# Side-chain swaps in a nanobody against a DUF2249 protein

The starting design was a 116-residue nanobody set against a DUF2249 domain-containing protein from Actinomycetes, which it met with all three CDR loops and part of its framework. Every structure and outcome here was computed, and none was measured.

Target sequence: MSTHEQIPLTETKQHACGCGCSDEGVPTLDARVIPHAIRHATVFGAFAAIPAGGSMDLIAPHNPLPLLAQLQDQFGAIDIAYLEEGPEKWTLRLTRSA

Starting nanobody: QVQLQESGGGLVQAGGSLRLSCVASGRISEDDETVWFRQAPGKERKFVAAIFKSLKRYAESVKGRFTISRDNAKNTVHLQMNSLKPEDTAVYYCHSYDEYNDEDYWGKGTQVTVSS

This is the structural model for those sequences.
Amino acid sequence: MSTHEQIPLTETKQHACGCGCSDEGVPTLDARVIPHAIRHATVFGAFAAIPAGGSMDLIAPHNPLPLLAQLQDQFGAIDIAYLEEGPEKWTLRLTRSA
Amino acid sequence: QVQLQESGGGLVQAGGSLRLSCVASGRISEDDETVWFRQAPGKERKFVAAIFKSLKRYAESVKGRFTISRDNAKNTVHLQMNSLKPEDTAVYYCHSYDEYNDEDYWGKGTQVTVSS
Repeated sequence: MSTHEQIPLTETKQHACGCGCSDEGVPTLDARVIPHAIRHATVFGAFAAIPAGGSMDLIAPHNPLPLLAQLQDQFGAIDIAYLEEGPEKWTLRLTRSA
Repeated sequence: QVQLQESGGGLVQAGGSLRLSCVASGRISEDDETVWFRQAPGKERKFVAAIFKSLKRYAESVKGRFTISRDNAKNTVHLQMNSLKPEDTAVYYCHSYDEYNDEDYWGKGTQVTVSS
């Protein structure tokens, strides 16, 4: 068992600010830096950690419709918002059903 | 080896229609995603529409006007473009990604010009 909580995150400003930006606690996974052989399993593992009603951002080198179909098959409906639409960088905000 | 060939481009007046085709001459299946992009002069290549099996996605600028479809018997993906606007003028490219081999395939593009 390792314990690596050495940073008091309570000192991080909550950016639930009046500027309309939202950065509080939406984890981001950049699949472009993940070796292709393990990319699919890595994205699945990350998404599995997101609670119902929660969100994550996925950055991918291709539009990940095949992966999204598989995620929906396993986890149910997913709300998908495209923040960037390629051709080489696809950024999606994925939200699990509540 | 997948080779992609776009066709169906041309000159059309605003309000008109064109039907683009992307024909694959190698291994491609309904399990591969096909994406249409377009590139206007001096601009970056931008997403238009994608199809994977029965799933379809469209850029907001073309929703309700463009329809993507697949004809598996002819190994062809179509883009039906209705209610065309001058802003749709671009070279249209189809793209296929082979996830198994981690390979990208691009067509050479077909010009669409929409005049007022």

Numbering is sequential along each chain rather than following an antibody scheme. In CDR1, E33 hydrogen-bonded to target N63. In CDR2, F52 and L55 lay against the target helix bearing L65, P66 and A69, while R57 formed a salt bridge with target E85. CDR3 engaged target H36 and H62, and framework residues F37, F47 and W106 covered the area around target P87 and W90.

Each mutant was built from, and compared with, the best design so far, called the parent sequence.

## R57→M

The predicted affinity of R57→M showed no real departure from the parent sequence. This CDR2 swap gave up the salt bridge to target E85, kept contact with target Y82 and reached target L65 and I80. The added nonpolar contact may have offset the lost charge pair. The parent kept arginine.

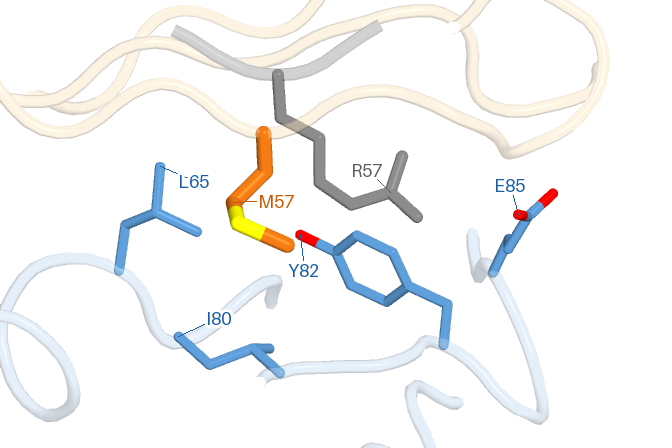
R57→M beside target L65, I80, Y82 and E85, with the old side chain gray, the new one orange and target residues blue. Here and below, any dashes link polar atoms that lie close in one sampled model; the text counts only contacts that most of the models share.

## F52→G + E99→P

F52→G + E99→P pushed predicted binding sharply downward, and the mutant could not be placed reliably on the target. Glycine removed the ring that had covered target L65 and P66. Proline, which lacks an amide hydrogen, constrained CDR3 where its backbone had bonded to target H36. Either could have been responsible.

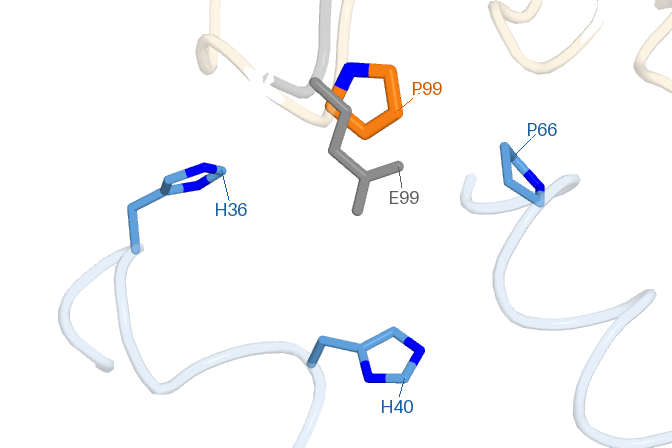
E99→P with target H36, H40 and P66.

## R57→Y + D102→Q

R57→Y + D102→Q weakened the modelled interaction. Tyrosine traded the salt bridge for contact with target L65 and I80, much as methionine had, while glutamine in CDR3 still rested against target H36. The contacts did not explain the decline.

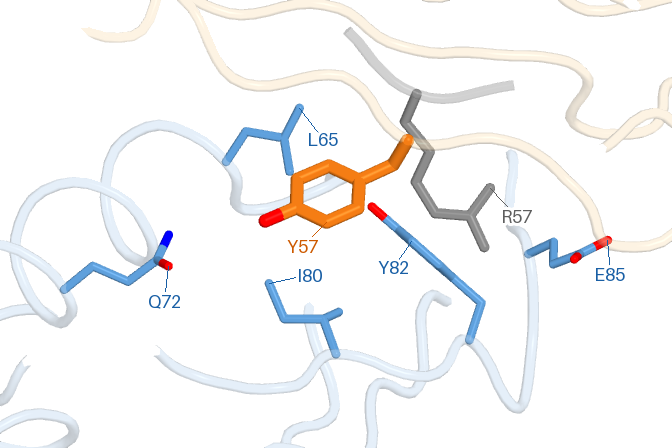
R57→Y with target L65, Q72, I80, Y82 and E85.

## F52→Y + Y97→S

The F52→Y + Y97→S mutant was predicted to be a far weaker binder than the parent sequence. Tyrosine 52 extended its reach to target A69, but serine in CDR3 lost Y97's hold on target H36 and H62. Hydrogen bonds from binder E99 and D104 to those histidines also disappeared, suggesting that the large ring had helped seat the loop.

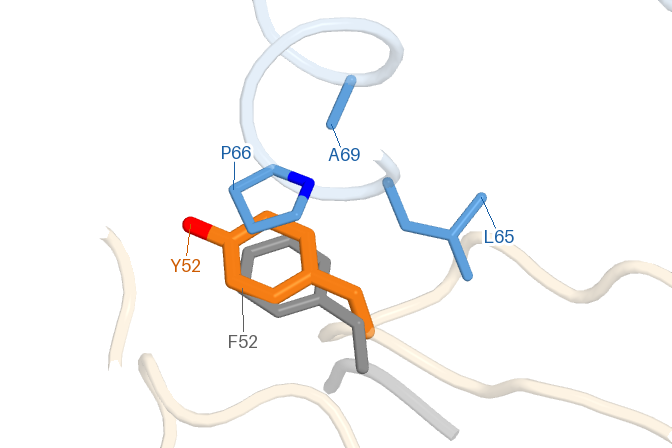
F52→Y with target L65, P66 and A69.

## Y97→H + Y100→H

According to the model, Y97→H + Y100→H likely diminished binding. Histidine 97 stayed against target H62 and hydrogen-bonded to it, but lost the bond to target H36. Binder position 100, which had only grazed H36, now made no lasting contact. The shorter rings may have spanned this site less well.

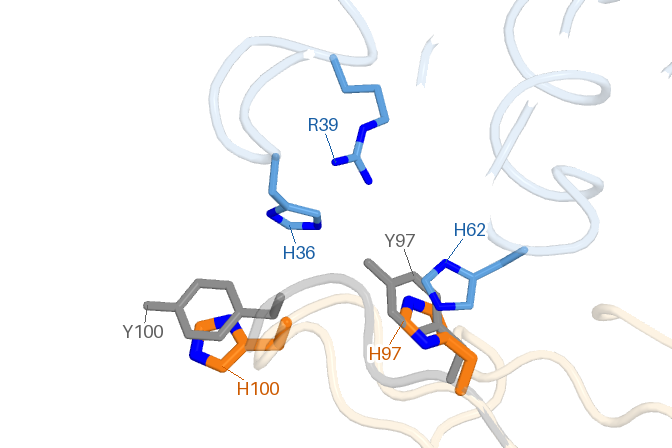
Y97→H + Y100→H with target H36, R39 and H62.

## R57→Y + Y97→L

For R57→Y + Y97→L, predicted affinity fell far below the parent's, and no dependable binding arrangement emerged. The swaps removed both the charge facing target E85 and the aromatic ring beside target H62. Tyrosine 57 had been milder with a different partner, which cast suspicion on leucine without isolating it.

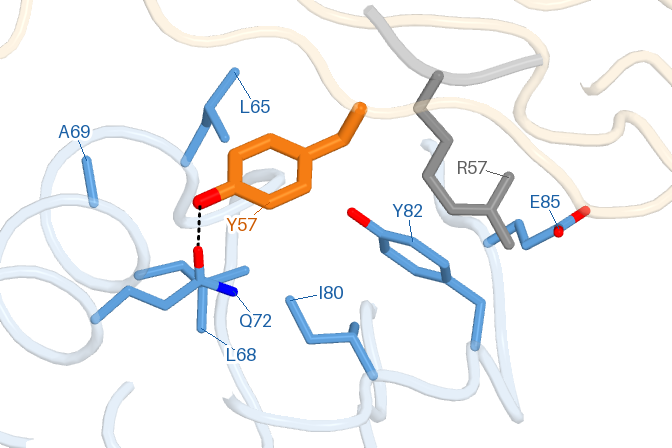
R57→Y with target L65, L68, A69, Q72, I80, Y82 and E85.

## E33→M

E33→M moved computed binding downward. In CDR1, methionine still lay against target N63 and L65, but it lost glutamate's hydrogen bond to N63. A long nonpolar chain may have been a poor neighbour for that asparagine's amide.

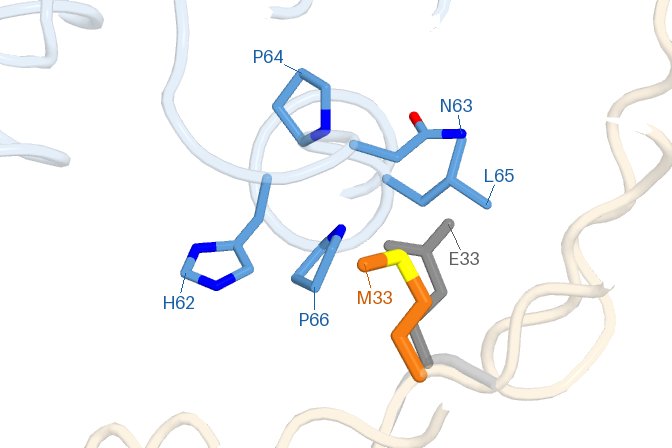
E33→M with target H62, N63, P64, L65 and P66.

## F52→L + E99→N

F52→L + E99→N greatly weakened the predicted interaction, leaving the complex without a trustworthy pose. Leucine offered less flat surface to target L65 and P66 than phenylalanine, and asparagine removed a negative charge near target H36. Their separate effects could not be told apart.

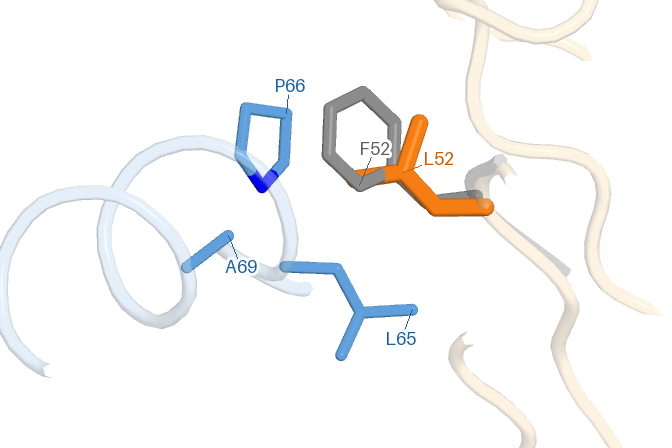
F52→L with target L65, P66 and A69.

## E33→T

The E33→T mutant was expected to bind about as well as the parent sequence. Threonine touched target L65 but left target N63, while binder F52 and L55 gained contacts along the helix. The bond to N63 thus seemed dispensable when the side chain was small. The parent kept glutamate.

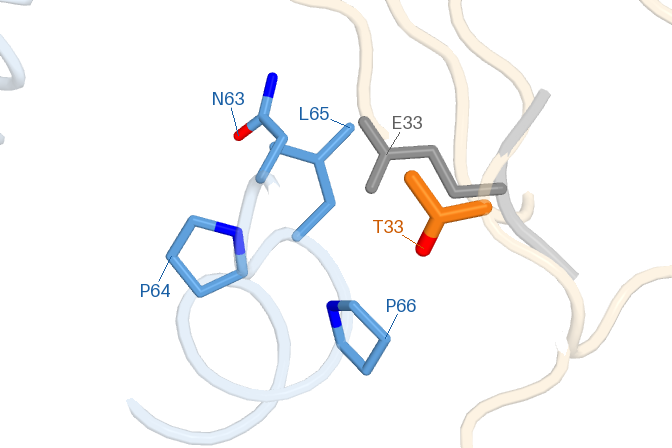
E33→T with target N63, P64, L65 and P66.

## E33→H

By the model's account, E33→H likely reduced binding. Histidine hydrogen-bonded to the backbone of target N63 and touched target L65 and P66, so lack of contact was not the explanation. A rigid ring may have fitted less comfortably than flexible glutamate.

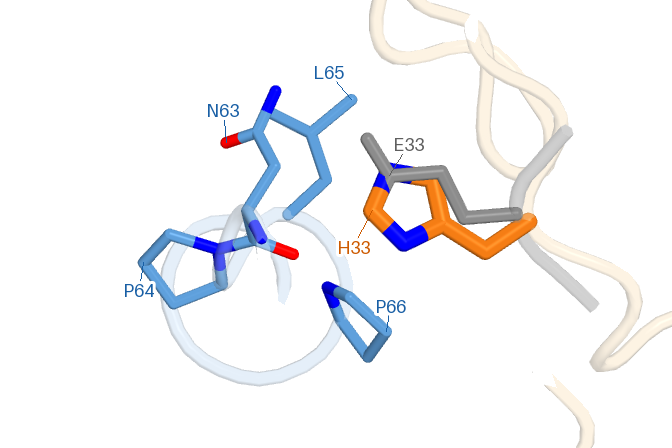
E33→H with target N63, P64, L65 and P66.

## F52→W + E99→D

The predicted affinity of F52→W + E99→D improved on the parent's. Tryptophan's broader ring covered target A69 as well as L65 and P66. The shorter aspartate kept the backbone bond to target H36 and added a side-chain hydrogen bond to it. Either swap, or both, could have helped, and the pair was carried into the new parent sequence.

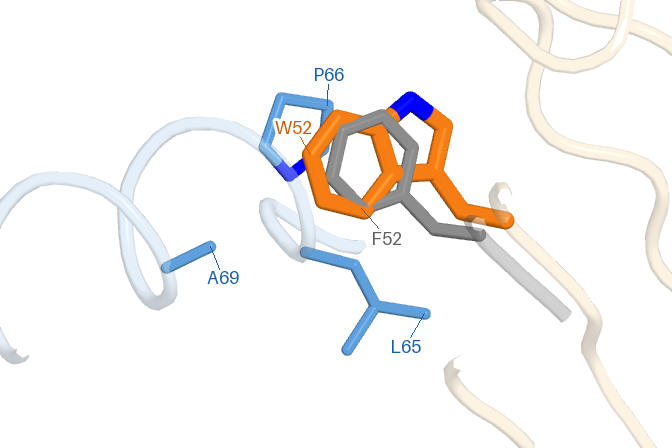
F52→W with target L65, P66 and A69.

## Y97→P

Y97→P drove predicted binding steeply downward, and the nanobody no longer had a reliable placement. In the new parent, Y97 had rested against target H62 without its earlier bond to target H36. Proline removed that aromatic contact and probably also distorted the base of CDR3.

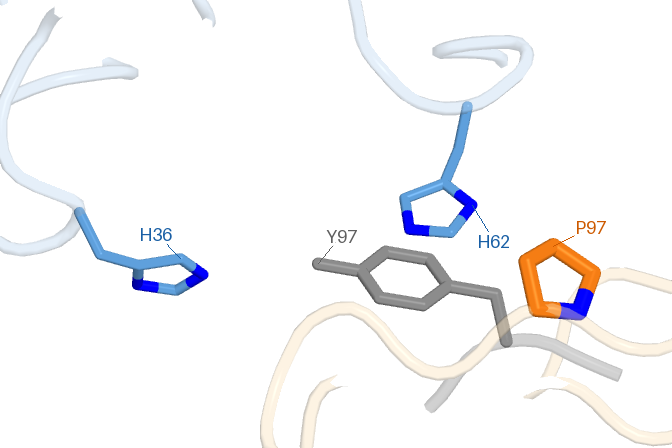
Y97→P with target H36 and H62.

## E33→Q

E33→Q strengthened the modelled interaction. Glutamine preserved glutamate's shape, its contact with target L65 and its hydrogen bond to target N63, and it also bonded to the N63 backbone. An amide can donate hydrogen bonds as well as accept them, which plausibly made it a better partner than a carboxylate. Q33 joined the parent sequence.

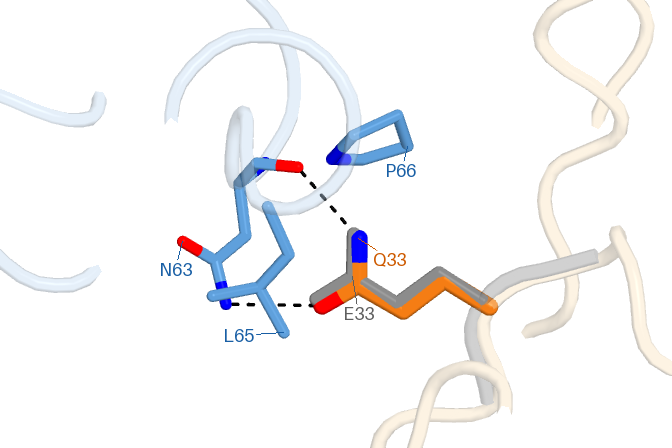
E33→Q with target N63, L65 and P66.

## R57→Q + D104→E

The R57→Q + D104→E mutant was about level with the parent sequence in predicted binding. Glutamine exchanged the salt bridge to target E85 for a hydrogen bond to target N63. In CDR3, the longer glutamate bonded to target H62, which D104 now only brushed, but binder D99 lost its side-chain bond to target H36. Gains and losses apparently balanced, and neither swap was kept.

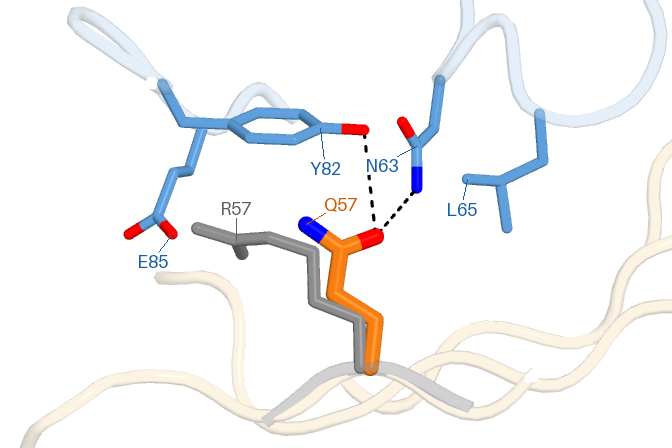
R57→Q with target N63, L65, Y82 and E85.

## Y97→F + D104→N

The model indicated that Y97→F + D104→N likely diminished binding. Phenylalanine stayed against target H62, and asparagine gained a hydrogen bond to it. The lost hydroxyl or negative charge may have mattered, but the contacts did not account for the result.

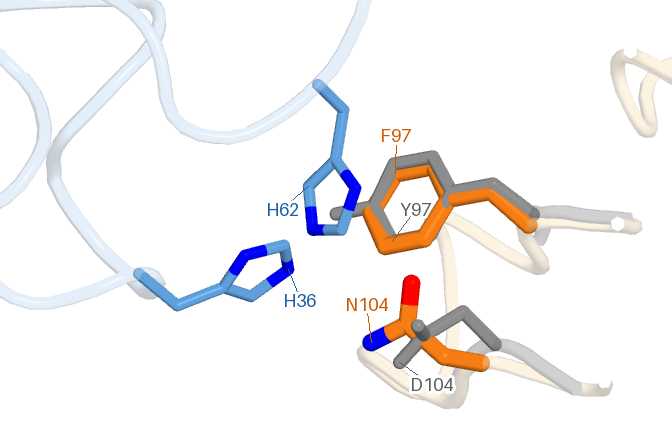
Y97→F + D104→N with target H36 and H62.

## W52→V + Y97→N

With W52→V + Y97→N, predicted affinity declined steeply from the parent's. Valine touched target L65 and P66 but no longer reached A69. Asparagine remained against target H62, yet binder D99 lost its side-chain bond to target H36, and binder D102 drew away from that histidine. Shrinking both aromatic residues probably loosened the fit.

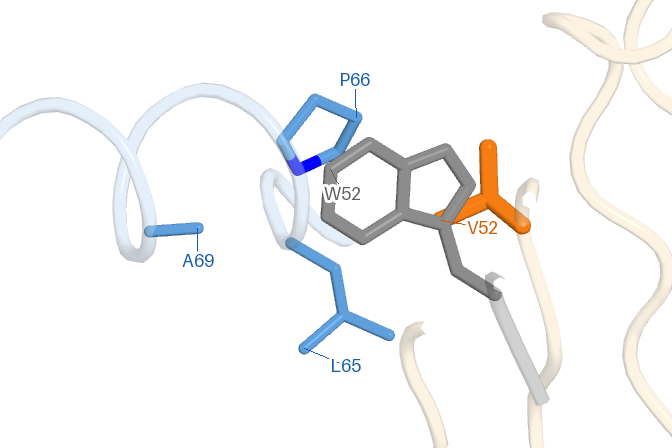
W52→V with target L65, P66 and A69.

## The final design

The best design overall carried E33→Q + F52→W + E99→D. It was predicted to bind far better than the starting nanobody, with a confidently modelled interface in which D99 also hydrogen-bonded to target H40.

Final nanobody: QVQLQESGGGLVQAGGSLRLSCVASGRISEDDQTVWFRQAPGKERKFVAAIWKSLKRYAESVKGRFTISRDNAKNTVHLQMNSLKPEDTAVYYCHSYDDYNDEDYWGKGTQVTVSS

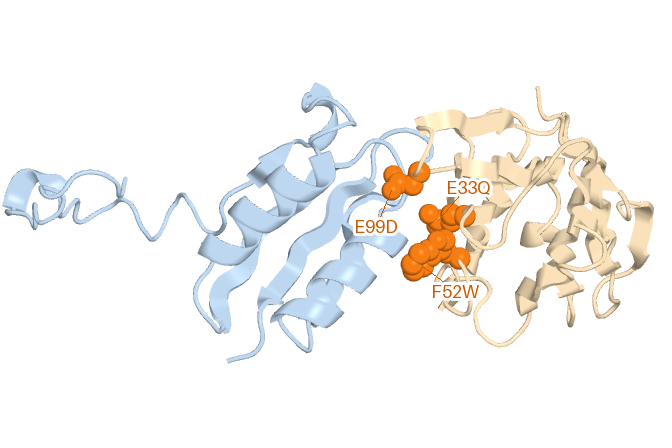
The whole final complex, with the target pale blue, the binder pale orange and the side chains that differ from the start as orange spheres.

## What this target wants from a binder

The predictions favored a broad aromatic side chain at binder position 52, over target L65, P66 and A69, together with aspartate at 99, facing target H36 and H40. They favored tyrosine at 97 beside target H62: every mutant that replaced it fared worse, although only proline was tried alone. At 33, glutamine suited target N63 best, threonine was tolerated, and methionine and histidine were unfavorable.

Binder position 57 was more forgiving, since its salt bridge could be traded for other contacts, though both mutants with tyrosine there fell behind. Framework residues F37, F47 and W106 still covered the area around target P87 and W90, but were never varied.

The predictions argued most strongly against proline at 97 and against mutants with small or aliphatic residues at 52 or 97. Added contacts alone did not guarantee better predicted binding.